Fitting a nanobody to a strand and a helix

A binding site made of an exposed strand beside a helix poses several chemical problems at once. The strand edge offers backbone hydrogen bonds that demand precise alignment, the nonpolar side chains between strand and helix need covering, and the charged groups nearby are costly to take out of water without a partner. Here that site belongs to an Lsr2 DNA-binding domain-containing protein from Streptomycetaceae, and the binder is a 119-residue nanobody. All structures and binding outcomes below are computed, and none is measured.

Target sequence: MPIEVVQQVKVNVDGVTYRGELGDKKVITQLEAKLTAYEKSKTDLDEFLAEHGIQREAASTPASPAPKRNRSAGKPGPDASAVRAWAKGKGMEVNDRGAIPKHIVDAYLKENG

Starting nanobody: QVQLQESGGGLVQSGGSLRLSCAASRNISLYKNMGWYRQAPGNQRELVASIDDGGGTNYVDSVKGRFTISRDIAENTVYLQMNSLNPEDTAVYYCKGLLRLGSFLIDYWGKGTQVTVSS

Structure prediction before any mutation:
């Protein structure tokens, strides 16, 4: 009944990281078999969907809120002096020079856009 | 069926040599990389040496020129040849491997083998 760690394992499945310490040598073999079966099942489903014209819907993923948004190419960004003046009027702390923090620029655009 | 098993540790006098073995139960060509880590009491586990699937090797500076990592694909074994050992090399040595299984990458760590270098 003492648990002896014989193998540490870490694996990522569908973006989720799992880790553990395995005390049963046969569990390692079972883990690999289950991962293989899972992958085959997913592949079989993907092939079935494709075969019958059931298509992936175009992804709109806000998974990263990174600013890859499409901005008008002809529209200039906000004037830094105007943003600073507005921010000071709101009581926000801004430097007199240099880059304006993104949260201040975003707030300006949200209110004045 | 243990995926990675270390052997070859022991007690050795300063200036001596040891060869560690890490036997894999899968074909070692399936590993994206394999390597050796060590942990002395009170310290964090640190990389010692690694070997990738193309045979490229990497070493921590403190062992460069003294330790050699190699592999024998036919024996499914990765070796660490340790020469010119000194007491600061005393640690538990762990084998680590990053196994490709289909689209998955599985990190395996062995249970470790003790290396003790006496003055």
């Amino acid at each position: 009944m003492p648990i002896e760690v014989v193998q540490q394992v870490k694996v990522n499945v569908d973006g989720v990281t799992y880790r553990g310490e395995l005390g049963d040598k046969k569990v390692i073999t079972q883990l690999e078999a289950k991962l293989t079966a899972y992958e085959k099942s997913k592949t079989d489903l993907d092939e079935f969907l494709a075969e019958h014209g059931i298509q992936r819907e175009a992804a709109s993923t806000p998974a990263s809120p990174a600013p890859k948004r499409n901005r008008s190419a002809g529209k200039p960004g906000p004037d830094a002096s105007a943003v600073r003046a507005w921010a000071k009027g709101k009581g926000m702390e801004v430097n007199d020079r240099g880059a304006i923090p993104k949260h201040i620029v975003d707030a300006y655009l949200k209110e004045n856009g | 069926q243990v995926q990675l098993q270390e052997s070859g540790g022991g007690l050795v006098q300063s200036g001596g040599s040891l060869r560690l073995s890490c036997a894999a139960s899968r074909n070692i060509s399936l590993y994206k990389n394999m390597g050796w880590y060590r942990q002395a009491p009170g310290n964090q586990r640190e990389l010692v040496a690694s070997i990738d699937d193309g045979g490229g090797t990497n070493y921590v500076d403190s062992v460069k020129g003294r330790f050699t990592i190699s592999r024998d694909i036919a024996e499914n074994t990765v070796y660490l040849q340790m020469n010119s050992l000194n007491p600061e090399d005393t640690a538990v040595y762990y084998c680590k491997g990053l196994l490709r299984l289909g689209s998955f990458l599985i990190d395996y760590w062995g249970k470790g083998t003790q290396v003790t270098v006496s003055s």

Numbering runs sequentially along each chain, not by an antibody scheme, and residues belong to the binder unless marked as the target's. Initially, the CDR3 loop lays Leu101, Phe104, Ile106 and Tyr108 across the site, while Asp107 and framework Trp109 pair with the strand's backbone. Arg26, in CDR1, forms a salt bridge with target Glu32. Each variant is made from the best design so far, called the baseline.

1. The p.Ile106Tyr/p.Tyr108Gln variant is predicted to bind far more weakly than the starting baseline. Ile106 originally rests on target Val11 and Leu35, while Tyr108 covers target Gln7, Val9 and Ile28 and hydrogen-bonds to target Glu32. The variant has no reliable pose. Crowding at one position or a missing ring at the other could be responsible.

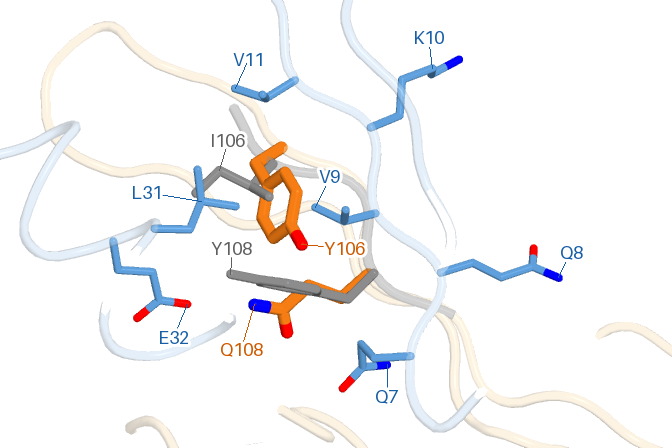
The p.Ile106Tyr/p.Tyr108Gln edits, with old side chains gray, new ones orange, and target residues including Val9, Val11 and Glu32 blue. These views use one predicted model apiece and draw its polar contacts as dashes; a bond that most other predictions lack is treated as absent in the text.

2. The computed outcome of p.Arg26Tyr/p.Gly102Leu/p.Tyr108Asn is a large loss of binding. These edits remove the charge facing target Glu32, add bulk at a flexible CDR3 glycine near target Glu39, and take away the Tyr108 ring. No dependable complex emerges to show which matters most.

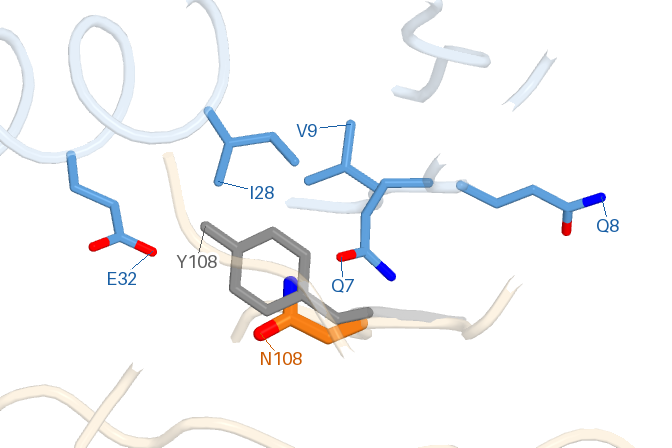
The p.Tyr108Asn edit beside target Gln7, Val9, Ile28 and Glu32.

3. In predicted binding, p.Leu105Ile is a step backward from the baseline. Either CDR3 residue only grazes target Lys10, Val11 and Asn12, but framework Gln3 and Leu4 lose hydrogen bonds to target Glu32 and Gln7, respectively. Branching closer to the backbone may nudge the loop, though the local contacts do not explain the loss.

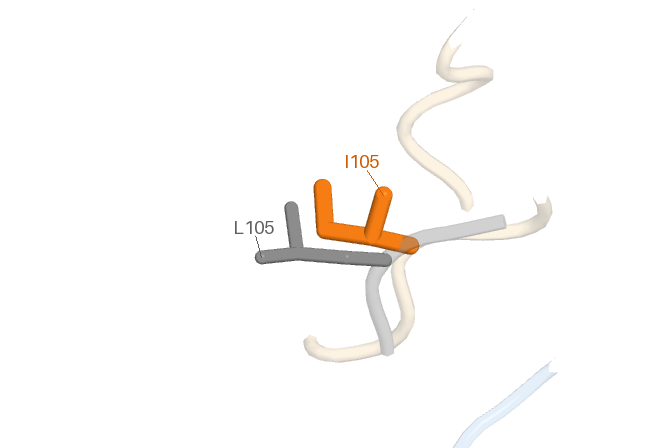
A close-up of p.Leu105Ile, with no target residue near enough to draw.

4. The p.Asp107Glu variant is classed as affinity-enhancing in the prediction. Both acids pack against target Lys10, pair with its backbone and form a salt bridge to it, so no new contact explains the gain. Glutamate's extra methylene may allow a more relaxed geometry. This variant becomes the baseline.

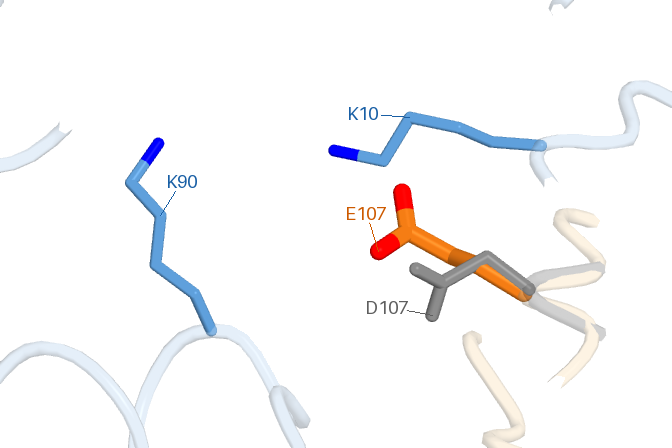
The p.Asp107Glu edit with target Lys10 and Lys90.

5. Modelled affinity after p.Leu101Ser stands far below the baseline's. Leucine sits against target Glu32 and Leu35 on the helix, whereas serine only brushes target Glu32 and Thr36. Framework contacts also rearrange, and Gln3 loses its hydrogen bond to target Glu32. This single edit suggests that position 101 needs nonpolar bulk.

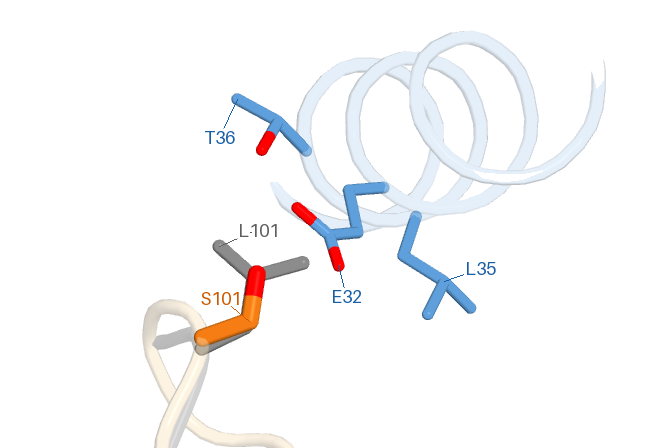
The p.Leu101Ser edit facing target Glu32, Leu35 and Thr36.

6. Against the baseline, p.Arg26Tyr/p.Leu99Phe/p.Tyr108Gln is expected to bind much more weakly. All three original residues approach target Glu32, through a salt bridge, a glancing contact and a hydrogen bond, respectively. Disturbing that acid's surroundings and removing the Tyr108 ring are plausible causes, but the variant cannot be placed with confidence.

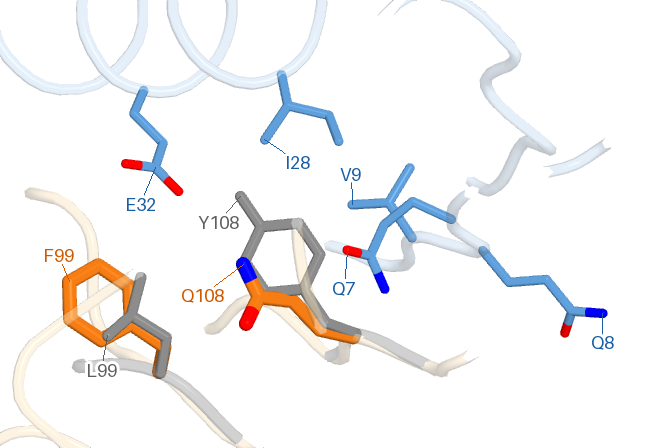
The p.Leu99Phe/p.Tyr108Gln edits near target Gln7, Val9, Ile28 and Glu32.

7. For target engagement, the predicted result of p.Leu98Trp/p.Ile106Glu/p.Tyr108Gln is a large loss. Leu98, at the base of CDR3, has no steady target contact, while the other two positions cover nonpolar surface. A carboxylate probably suits target Val11 and Leu35 poorly, although the uncertain pose and combined edits leave that unproven.

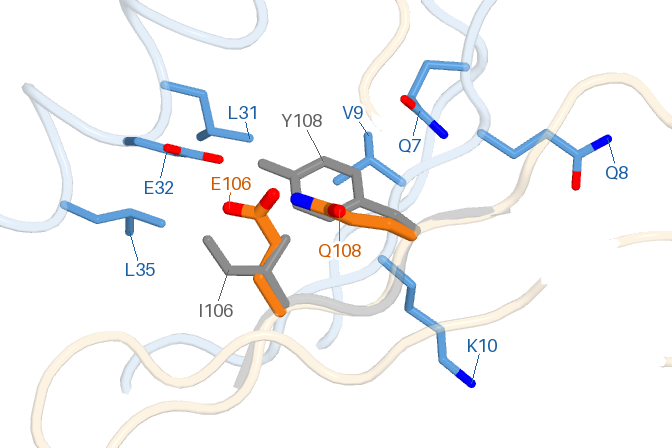
The p.Ile106Glu/p.Tyr108Gln edits with target Val9, Leu31, Glu32 and Leu35.

8. In computed binding, p.Leu101Trp/p.Leu105Lys/p.Tyr108Phe is a step down from the baseline. Trp101 hydrogen-bonds to target Thr36 and the backbone of target Glu32 but gives up packing against target Leu35. Lys105 stays peripheral. Phe108 keeps the ring contacts without the hydroxyl's bond to target Glu32, and Ile106 loses contact with target Val11. The new polar bonds apparently cannot repay these losses.

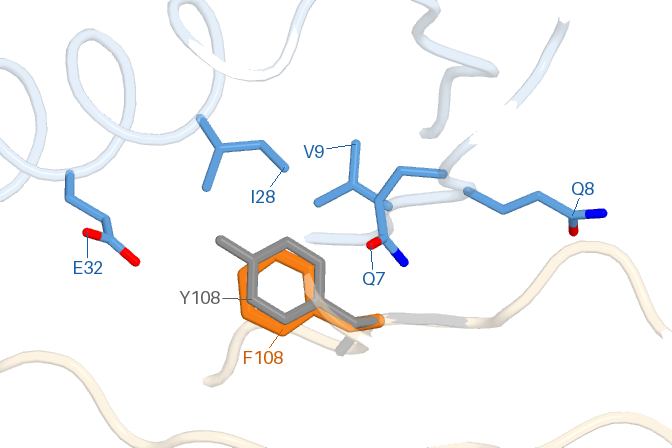
The p.Tyr108Phe edit among target Gln7, Val9, Ile28 and Glu32.

9. The prediction classes p.Phe104Leu/p.Ile106Leu/p.Glu107Asp as strongly affinity-reducing. In the baseline, Phe104 lies against target Val13, Leu35 and Tyr38, with Ile106 sharing that leucine. The variant finds no trustworthy pose. Since the starting design docks with Asp107, one or both new leucines are implicated, suggesting that shape matters as well as hydrophobicity.

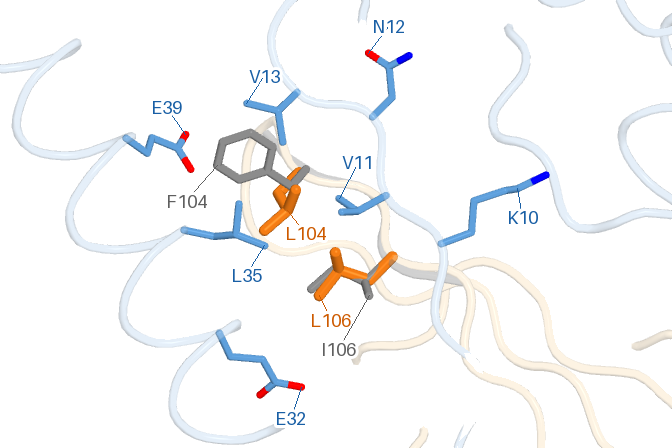
The p.Phe104Leu/p.Ile106Leu edits beside target Val11, Val13 and Leu35.

10. Expected affinity after p.Arg26Val/p.Leu99Val/p.Arg100Glu falls below the baseline's. Target Glu32 loses its salt bridge with Arg26, its light contact with Leu99 and its hydrogen bond from Gln3. None of the replacements steadily touches the target. The lost bridge is a likely contributor, and charge reversal at position 100 could also disfavor approach to the acidic helix.

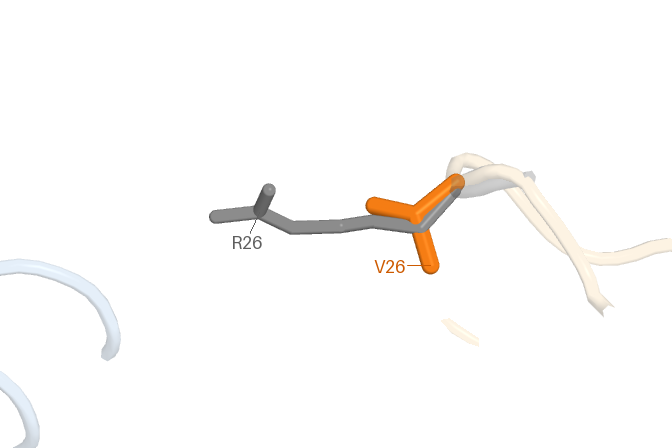
A close-up of p.Arg26Val, with no target residue within drawing range.

11. The p.Ile106Ser/p.Glu107Asp variant is modelled as a far weaker binder than the baseline. Restoring Asp107 leaves Ser106 as the only difference from the starting design, yet a reliable pose is gone. Serine is probably too small and polar to replace isoleucine against target Val11 and Leu35.

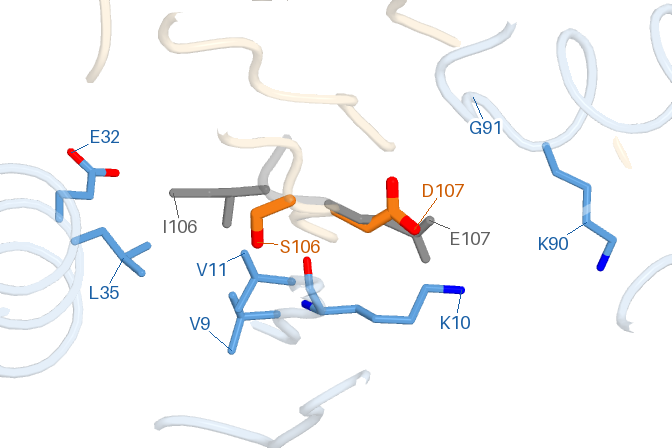
The p.Ile106Ser/p.Glu107Asp edits with target Lys10, Val11 and Leu35.

12. The predicted outcome of p.Arg26Lys/p.Arg100Lys/p.Tyr108Met is a steep loss of binding. The lysines preserve positive charge and methionine is nonpolar, but no convincing pose results. Methionine lacks tyrosine's flat ring and hydroxyl, and Lys26 may meet target Glu32 differently from arginine. These effects cannot be separated here.

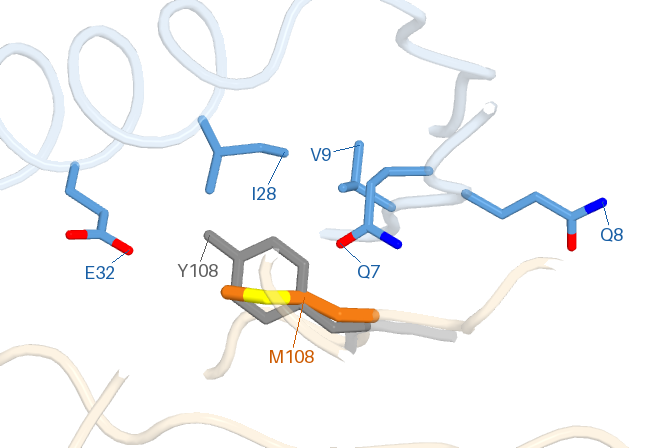
The p.Tyr108Met edit near target Gln7, Val9, Ile28 and Glu32.

13. In modelled binding, p.Leu101Ile/p.Phe104Ser improves on the baseline. Ile101 keeps the packing against target Glu32 and Leu35 and adds target Thr36. Ser104 exchanges the aromatic contacts for hydrogen bonds and packing with target Glu39. Nearby, Leu105 gains backbone pairing with target Asn12, Ser103 bonds to target Lys42, and Leu99 settles against target Glu32, while some framework contacts lapse. The loop seems to seat better, although neither edit earns sole credit. Both join the baseline.

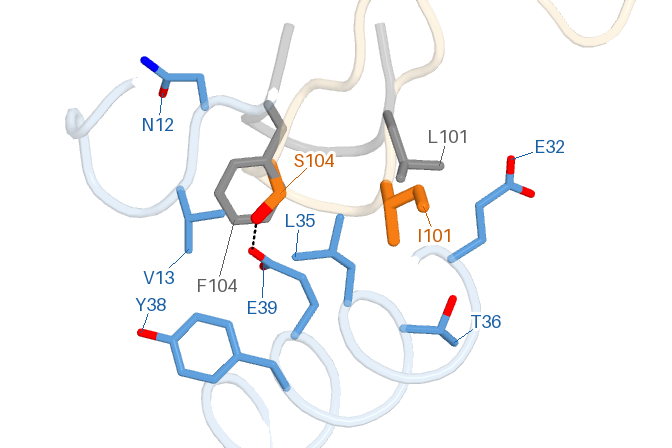
The p.Leu101Ile/p.Phe104Ser edits with target Val13, Leu35, Thr36, Tyr38 and Glu39.

14. The p.Ser103Arg variant is classed as roughly neutral for predicted affinity. The pose shifts, and arginine keeps the backbone bond to target Glu39 while reaching target Asp46 for a salt bridge. However, it loses serine's side-chain hydrogen bonds and brings positive charge near target Lys42. These effects may cancel, and the baseline stays.

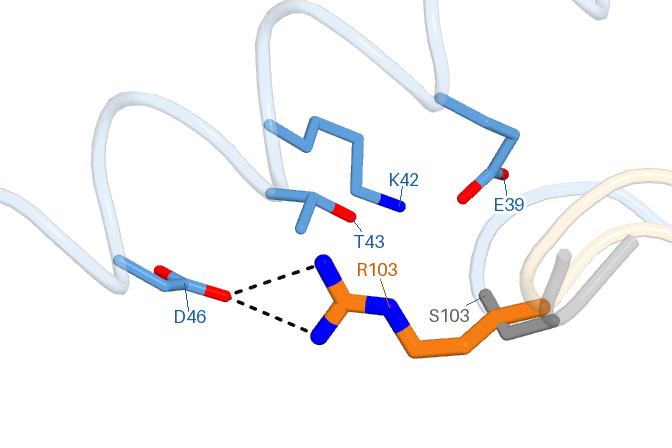
The p.Ser103Arg edit beside target Glu39, Lys42, Thr43 and Asp46.

15. Computed affinity after p.Arg26Tyr/p.Leu99Asn stands far below the baseline's. Tyr26 only skims target Glu32, where arginine forms a salt bridge, and Asn99 replaces packing against that acid with a hydrogen bond. Ile106 also loses contact with target Leu31. A neutral hydrogen bond appears to be a poor substitute for charge pairing plus packing.

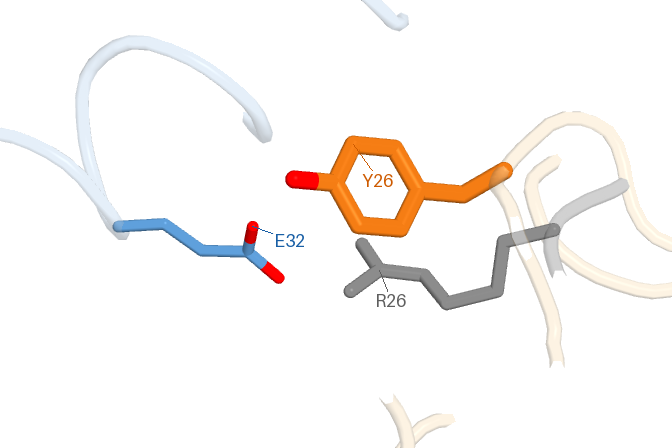
The p.Arg26Tyr edit with target Glu32.

16. Compared with the baseline, p.Ile101Leu/p.Glu107Asp is predicted to bind more weakly. Both edits restore starting residues. Leu101 loses the contact with target Thr36, while Asp107 keeps the same backbone bond and packing with target Lys10. The result agrees with variant 4, but it does not isolate isoleucine's contribution.

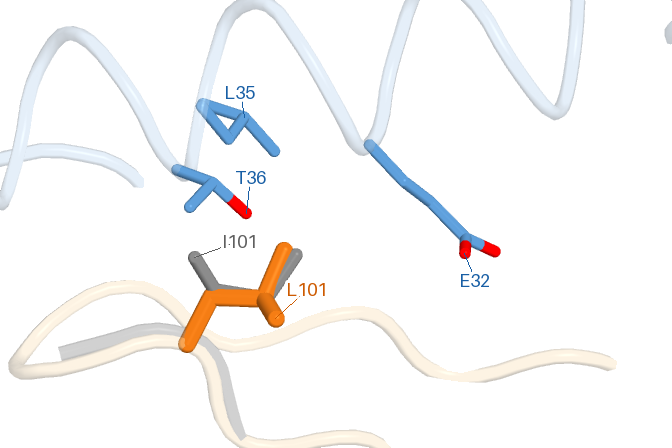
The p.Ile101Leu edit facing target Glu32, Leu35 and Thr36.

17. The modelled outcome of p.Leu30Asp/p.Ser103Arg/p.Leu105Thr is an improvement in binding. Arg103 replaces serine's side-chain hydrogen bonds with salt bridges to target Glu39 and Asp46, despite nearby target Lys42. Thr105 keeps the backbone pairing with target Asn12, and position 30 in CDR1 has no steady contact before or after. Because Arg103 alone is about neutral, its companions probably contribute, perhaps through threonine's preference for strands. All three edits are kept.

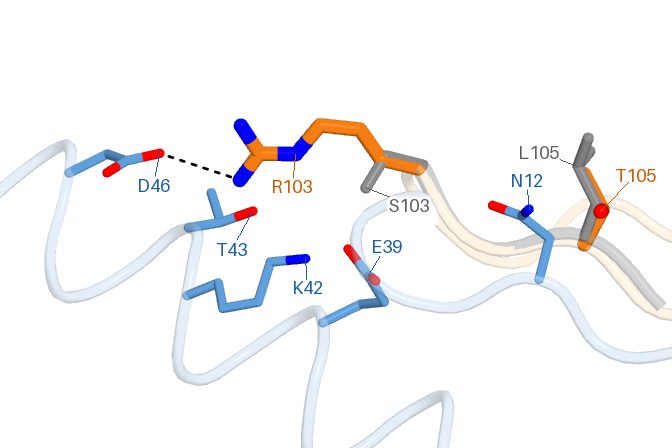
The p.Ser103Arg/p.Leu105Thr edits with target Asn12, Glu39, Lys42 and Asp46.

The best design overall is variant 17, carrying p.Leu30Asp/p.Leu101Ile/p.Ser103Arg/p.Phe104Ser/p.Leu105Thr/p.Asp107Glu. It is predicted to bind far better than the starting nanobody, with moderate confidence in the modelled interface.

Final nanobody: QVQLQESGGGLVQSGGSLRLSCAASRNISDYKNMGWYRQAPGNQRELVASIDDGGGTNYVDSVKGRFTISRDIAENTVYLQMNSLNPEDTAVYYCKGLLRIGRSTIEYWGKGTQVTVSS

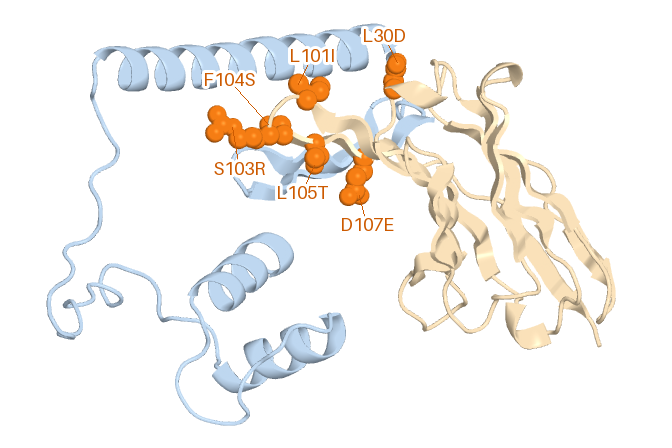
The whole final complex, with the target pale blue, the binder pale orange and side chains that differ from the start as orange spheres.

The predictions favor a CDR3 that pairs with the target's strand while packing against its helix. Thr105, Glu107 and framework Trp109 supply backbone bonds to target Asn12, Lys10 and Gln8, with glutamate preferred over aspartate at 107. The nonpolar center calls for an aliphatic side chain at 101 and isoleucine at 106, both against target Leu35. Tyrosine suits 108, offering a ring for target Val9 and Ile28 and a hydroxyl for target Glu32, an acid that also pairs with Arg26. Every variant that replaces Tyr108 or Arg26 fares worse, though always alongside other edits.

Toward target Glu39 and Asp46, the predictions favor polar partners, namely Ser104 and Arg103 together with their companion edits. They disfavor shrinking 101 or 106 to serine and stripping target Glu32 of its partners. Even similar side chains deserve caution, since swapping leucine for isoleucine at 105 is enough to lower predicted binding.